A minibinder against a Thermodesulfobacteriota nucleotidyltransferase domain

The surface this binder covers is a patch of strands bordered by helices and loops, with a mixture of hydrophobic, polar and charged side chains. It belongs to a nucleotidyltransferase domain-containing protein from Thermodesulfobacteriota. Every structure here is computed, and every verdict on binding rests on a predicted interface, with nothing measured.

Target sequence: MKNIEMLKKEIVKRLRPVDPKSVILFGSHAYGKPDGESDIDLYVVTKDDFIPQNYHEKRKIVRRISRSLMDLRLKVSLDLMVHTSPMNKKFYALRSSFAKEIQEKGIRLL

Starting binder: GLSVDEAFKRTAEELDDPAEAKFMQRNFEELASSLTDEASKRKIAEKIFDAFGKNPEKFFKLLQ

A model of the two together, with the target as the first chain:
Amino acid sequence: MKNIEMLKKEIVKRLRPVDPKSVILFGSHAYGKPDGESDIDLYVVTKDDFIPQNYHEKRKIVRRISRSLMDLRLKVSLDLMVHTSPMNKKFYALRSSFAKEIQEKGIRLL
Amino acid sequence: GLSVDEAFKRTAEELDDPAEAKFMQRNFEELASSLTDEASKRKIAEKIFDAFGKNPEKFFKLLQ
Repeated sequence: MKNIEMLKKEIVKRLRPVDPKSVILFGSHAYGKPDGESDIDLYVVTKDDFIPQNYHEKRKIVRRISRSLMDLRLKVSLDLMVHTSPMNKKFYALRSSFAKEIQEKGIRLL
Repeated sequence: GLSVDEAFKRTAEELDDPAEAKFMQRNFEELASSLTDEASKRKIAEKIFDAFGKNPEKFFKLLQ
């Protein structure tokens, strides 16, 4: 319990300089009962206004976020999903229960 | 070729990022679980690849 509040602060500290559009914590640590083996589920939307045309463009976007979290990821298991703004629009447009869960129950950290 | 369900699973499992594969598979299962029509399942799979910015070429090859 206490570790998750500290972890939220550590995530915000590292991601604020990257200036994302949003950072959402979801899954068991947001609205479930995490155990010691639960991954931290993190959804980062960047302010980029394009959809990556190829693997290398997508990789650059993800690396910018992942690099900022590198030291934290050595200590905790993070499942990281990274979308640009238009990718985020497409993801929410799926209207899956997963997308709705993030929108309705996720904890917005930034 | 493989069914849409199996082709999607195999394509997602071969992604570099296991977390992304997990989230894509979750979306597919939740959107397609009640469908029996392979064409409708294929359209859902294509929308998920598009939403996650993934090339569906391997998925299509596995269907053949």

The binder has 64 residues, and the model cannot place it reliably at the outset. Each mutant is made from the working design, the best so far, and compared with it.

Mutant 1. Per the model, lysine in place of the binder's Arg26, on helix 2, probably lowers affinity. Neither version docks convincingly, so there are no contacts to explain why keeping the positive charge falls short. Arg26 stays.

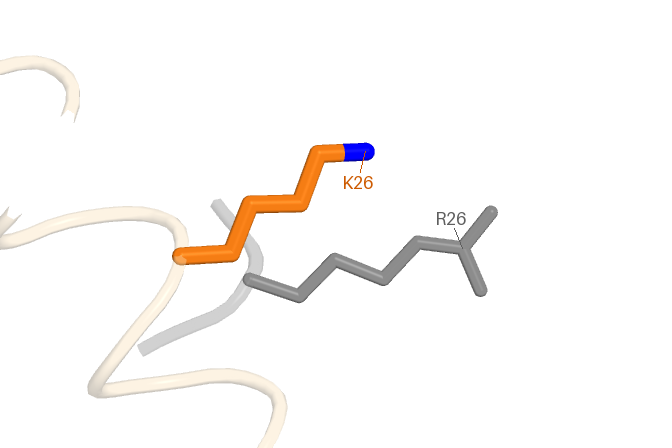
Lysine in place of Arg26, with the old binder laid onto the new pose and no target residue near enough to draw; close-ups show the old side chain in gray, the new in orange and target residues in blue. These views use one predicted model apiece and draw its polar contacts as dashes; only those that persist from model to model count as bonds in the text.

Mutant 2. With leucine in place of Asp50, on the binder's helix 3, predicted binding stays about where it was. The placement is uncertain before and after, so this swap of an acid for a hydrocarbon teaches little. It is not kept.

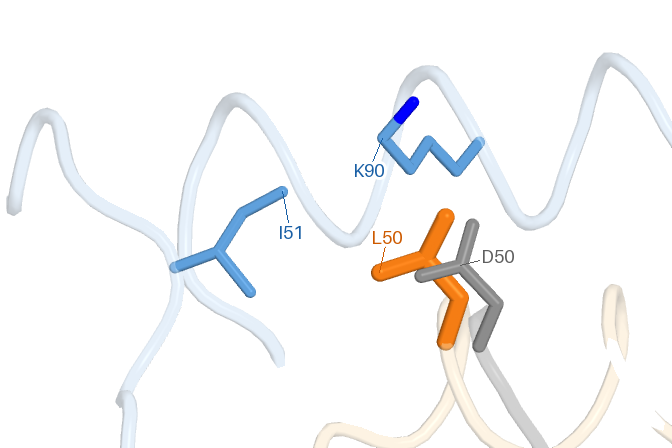
Leucine in place of Asp50, with the target's Ile51 and Lys90.

Mutant 3. Phenylalanine in place of the binder's Glu30, on helix 2, appears detrimental to predicted binding. A carboxylate gives way to an aromatic ring, but again there is no dependable pose to interpret. Glu30 stays.

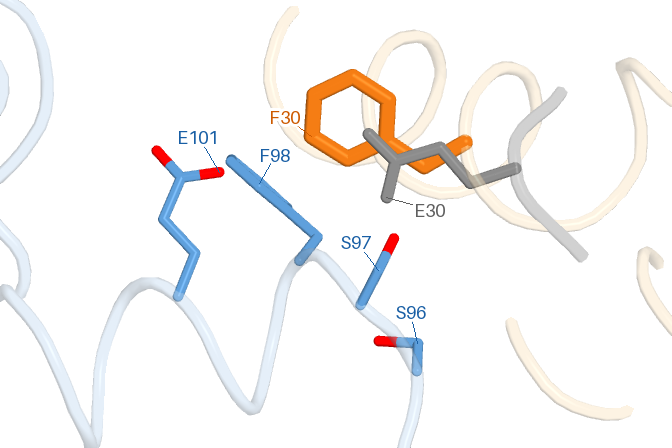
Phenylalanine in place of Glu30, with the target's Ser96, Ser97, Phe98 and Glu101.

Mutant 4. Given alanine in place of the binder's Lys43, on helix 3, the model expects improved binding. The binder now settles into a credible pose, yet Ala43 makes no consistent contact with the target. The effect may be indirect, perhaps through alanine's preference for helices or the removal of a charge. This becomes the working design.

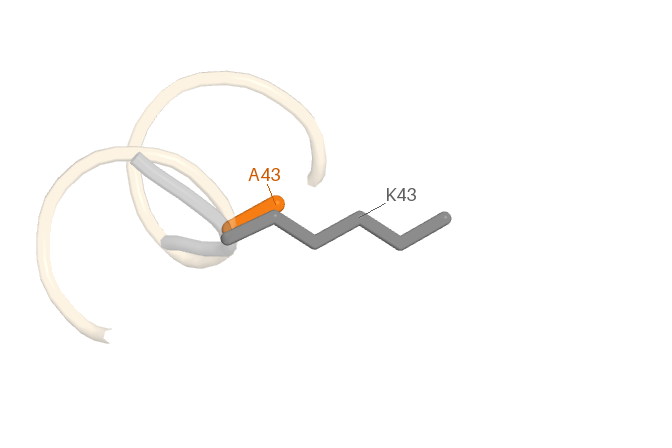
Alanine in place of Lys43, with no target residue near enough to draw.

Mutant 5. Asparagine in place of the binder's Lys22, on helix 2, gives what is predicted to be an impaired binder. The lysine forms salt bridges with the target's Asp39, Asp41 and Asp79, and the mutant loses its reliable placement. A short, neutral amide presumably cannot serve that acidic cluster, and Lys22 stays.

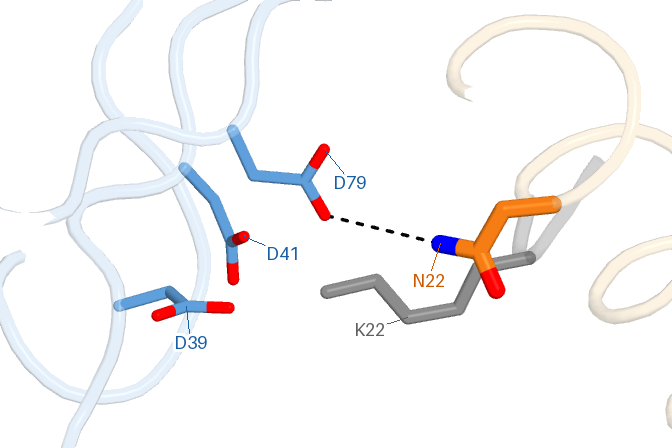
Asparagine in place of Lys22, with the target's Asp39, Asp41 and Asp79.

Mutant 6. Against the working design, isoleucine in place of the binder's Glu30 likely loses on binding, and by a wide margin. The glutamate hydrogen-bonds to the target's Ser97 and the backbone of Phe98, and rests against Phe98. With isoleucine the pose becomes uncertain. Neither this side chain nor the earlier phenylalanine can accept a hydrogen bond, which suggests that the site needs a polar partner. Glu30 stays.

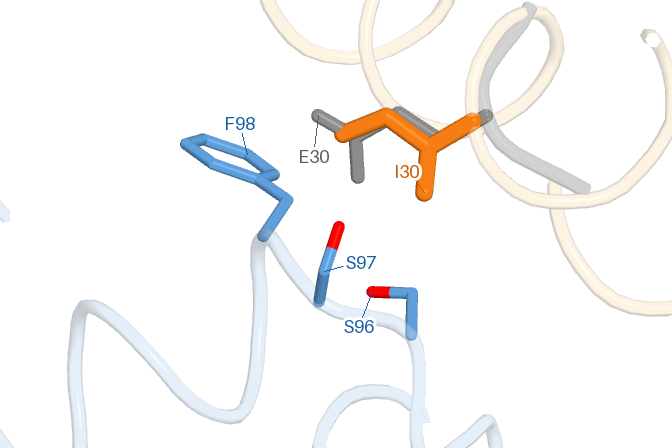
Isoleucine in place of Glu30, with the target's Ser96, Ser97 and Phe98.

Mutant 7. Per the model, aspartate in place of Asn27 on the binder's helix 2, together with tyrosine in place of Phe52 on helix 3, probably boosts affinity. Asp27 keeps the asparagine's hydrogen bond to the target's Ser96 and its packing against Phe98. Tyr52 still lies against the target's Met81 and Phe91, gives up His83, and adds a hydrogen bond from its own backbone to Lys58. Elsewhere, the binder's Glu30 trades the backbone of Phe98 for that of Ser97 and packs against both serines, while its Lys22 loses Asp41 and its Phe23 loses Asp79. Neither mutation can be credited alone, and both are carried forward.

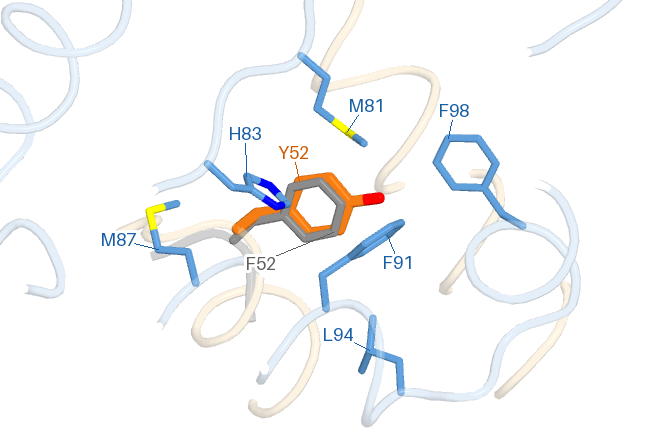
Tyrosine in place of Phe52, with the target's Met81, His83, Met87, Phe91, Leu94 and Phe98.

Mutant 8. With tryptophan in place of the binder's Tyr52, predicted binding gets much worse. The indole touches the target's Met81, His83 and Phe91, as phenylalanine did, but the backbone hydrogen bond to Lys58 goes, and the binder's Asp27 comes off Phe98. I would infer that the double ring is too bulky here and shifts the binder. Tyr52 stays.

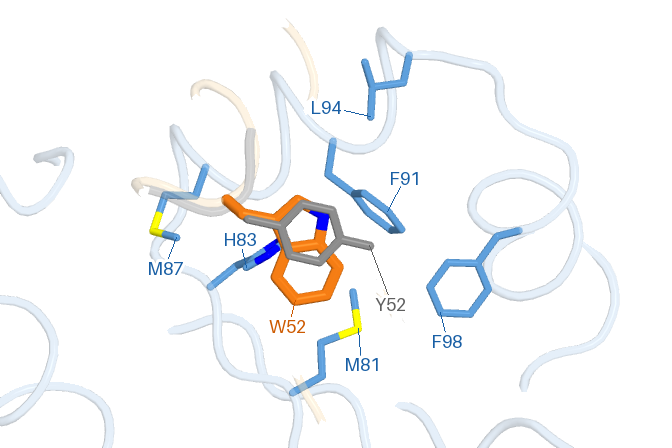
Tryptophan in place of Tyr52, with the target's Met81, His83, Met87, Phe91, Leu94 and Phe98.

Mutant 9. Tyrosine in place of the binder's Arg26 appears severely detrimental to predicted binding. The arginine lies against the target's Phe98 and forms a salt bridge with Glu101, whereas the mutant cannot be placed with confidence. Tyrosine offers a flat face but no charge. Since lysine also fell short, the guanidinium group may matter for supplying both, and Arg26 stays.

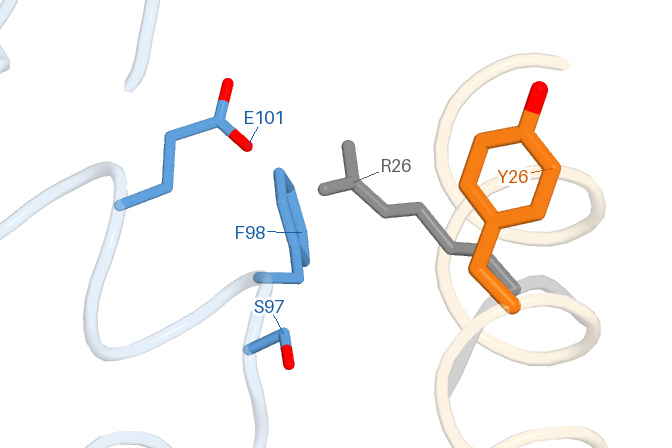
Tyrosine in place of Arg26, with the target's Ser97, Phe98 and Glu101.

Mutant 10. Given tryptophan in place of the binder's Phe23, on helix 2, the model expects greatly improved binding. The indole keeps the contacts with the target's Phe26, Met81 and Phe98 and extends to Asp79 and Leu80 on the strand. It seems to fill a largely hydrophobic surface that the single ring only partly covers. The binder's Ala51 also meets the target's Phe91, although Lys22 loses its salt bridge to Asp79 and Tyr52 leaves Met81. Trp23 joins the working design.

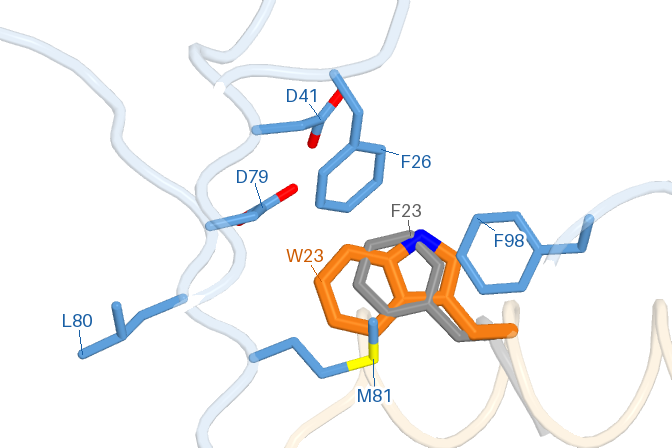
Tryptophan in place of Phe23, with the target's Phe26, Asp41, Asp79, Leu80, Met81 and Phe98.

Mutant 11. Glutamate in place of the binder's Asp50 gives what is predicted to be an improved binder. Both acids pack against the target's Lys90 and form a salt bridge with it, so the contacts do not explain the gain. The extra methylene may ease the geometry, and glutamate generally suits a helix better. Glu50 is kept.

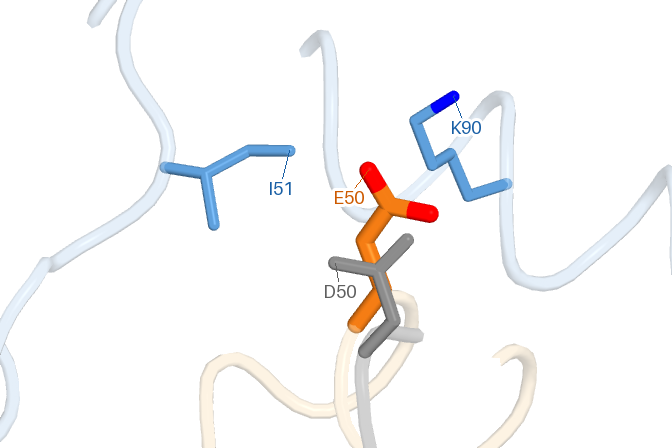
Glutamate in place of Asp50, with the target's Ile51 and Lys90.

Mutant 12. Against the working design, a binder with glutamate in place of Asp16, valine in place of Lys54 and serine in place of Pro56 likely wins on binding. Glu16, in a loop, keeps the hydrogen bond to the target's Tyr55 and reaches a new salt bridge with Arg59. Val54, in another loop, only grazes the target's Lys58, removing a close approach of two positive charges. Position 56, on helix 4, has no lasting target contact either way. The binder's Glu50 also gains packing against the target's Ile51, and its Asn55 hydrogen-bonds to the backbone of Gln53. Better charge matching is a plausible reason, though no mutation is isolated. All three are carried forward.

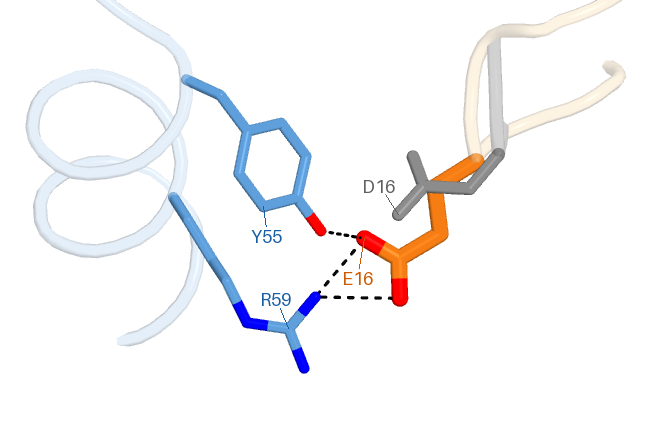
Glutamate in place of Asp16, with the target's Tyr55 and Arg59.

Mutant 13. Per the model, tyrosine in place of the binder's Leu31, on helix 2, probably lowers affinity. The leucine packs against the target's Leu94 and Ser96. Tyrosine keeps Ser96 and hydrogen-bonds to the backbone of Leu94, Arg95 and Ser96, but gives up the packing on Leu94. The new polar contacts apparently do not repay the lost hydrophobic one, and Leu31 stays.

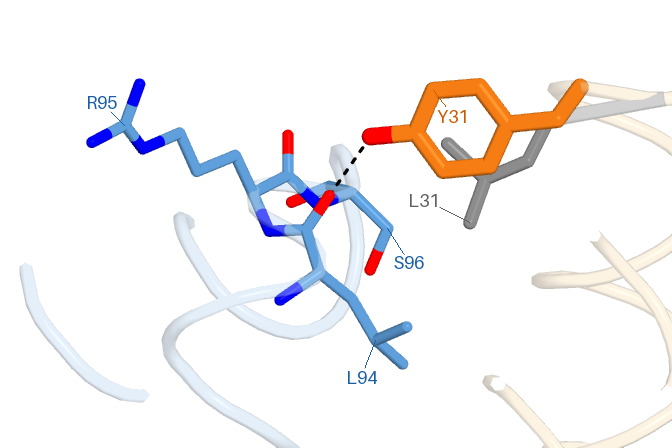
Tyrosine in place of Leu31, with the target's Leu94, Arg95 and Ser96.

Mutant 14. With glutamine in place of the binder's Arg26, alanine in place of Glu30 and arginine in place of Glu50, predicted binding gets much worse. No trustworthy pose remains. Glutamine cannot form the salt bridge to the target's Glu101, alanine lacks the carboxylate that bonds to Ser97, and arginine would face Lys90 with a like charge. Any of these could contribute, and none is kept.

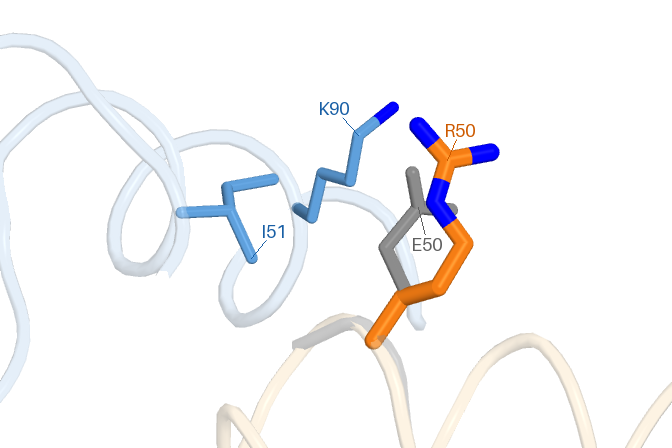
Arginine in place of Glu50, with the mutant laid onto the earlier design's pose and the target's Ile51 and Lys90 drawn.

Mutant 15. Leucine in place of the binder's Arg26 appears detrimental to predicted binding. The arginine now hydrogen-bonds to the target's Ser97 as well as engaging Phe98 and Glu101, while leucine holds no steady contact at all. This fits a need for arginine's combination of reach, charge and flat shape, and Arg26 stays.

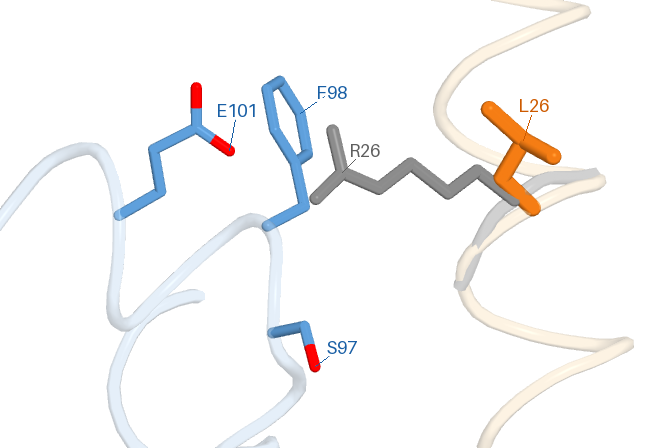
Leucine in place of Arg26, with the target's Ser97, Phe98 and Glu101.

Mutant 16. Given isoleucine in place of Glu16 and leucine in place of Gly53, both in binder loops, the model expects diminished binding. Ile16 packs against the target's Tyr55 and Arg59 and bonds to Tyr55 through its backbone, but the salt bridge is gone. Where glycine only brushes the target, Leu53 presses against Ile51, Pro52, Asn54 and Lys58. Meanwhile the binder's Glu50 loses Ile51, its Ala51 loses Phe91, and its Asn55 loses the hydrogen bond to Gln53. The lost charge, crowding in the loop, or both may be responsible. Neither mutation is kept.

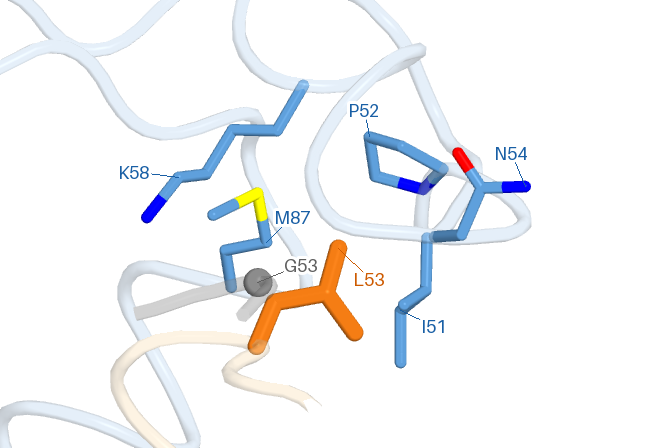
Leucine in place of Gly53, with the target's Ile51, Pro52, Asn54, Lys58 and Met87.

The best design overall is mutant 12, which carries Glu16, Trp23, Asp27, Ala43, Glu50, Tyr52, Val54 and Ser56. It is predicted to bind far better than the start, with a confidently modelled interface.

Final binder: GLSVDEAFKRTAEELEDPAEAKWMQRDFEELASSLTDEASKRAIAEKIFEAYGVNSEKFFKLLQ

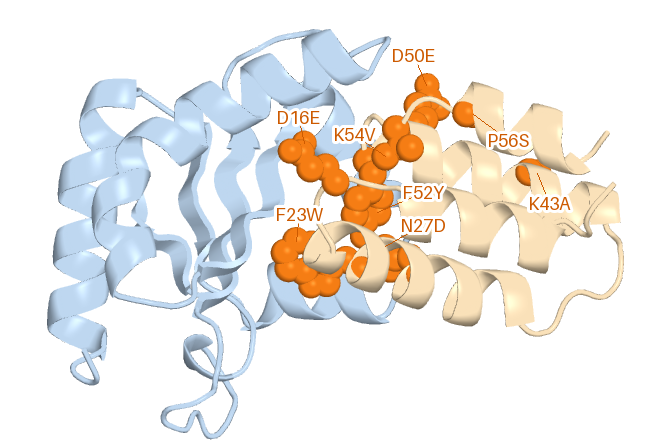
The whole final complex, with the target in pale blue, the binder in pale orange and the side chains that differ from the start as orange spheres.

The predictions favor a hydrophobic centre with well-matched polar groups around it. At binder position 23 they favor tryptophan, spread across the target's Phe26, Asp79, Leu80, Met81 and Phe98. The binder's Leu31, Ile48, Ala51 and Tyr52 cover the target's Leu94 and Phe91, with a single aromatic ring preferred at 52. Along the target's stretch from Ser96 to Glu101, the model favors arginine at binder position 26, a small hydrogen-bonding side chain at 27 and glutamate at 30. Glutamates at binder positions 16, 20 and 50 pair with the target's Arg59, Lys58 and Lys90.

The predictions argue against replacing the binder's Arg26, putting hydrophobic side chains at 30, or adding tyrosine at 31 or tryptophan at 52. Exchanging Lys22 for asparagine also looks unfavorable, although its salt bridges fade in later designs. More tentatively, since the evidence comes from combined mutations, they favor keeping position 53 small and avoiding positive charge opposite the target's Lys58 and Lys90.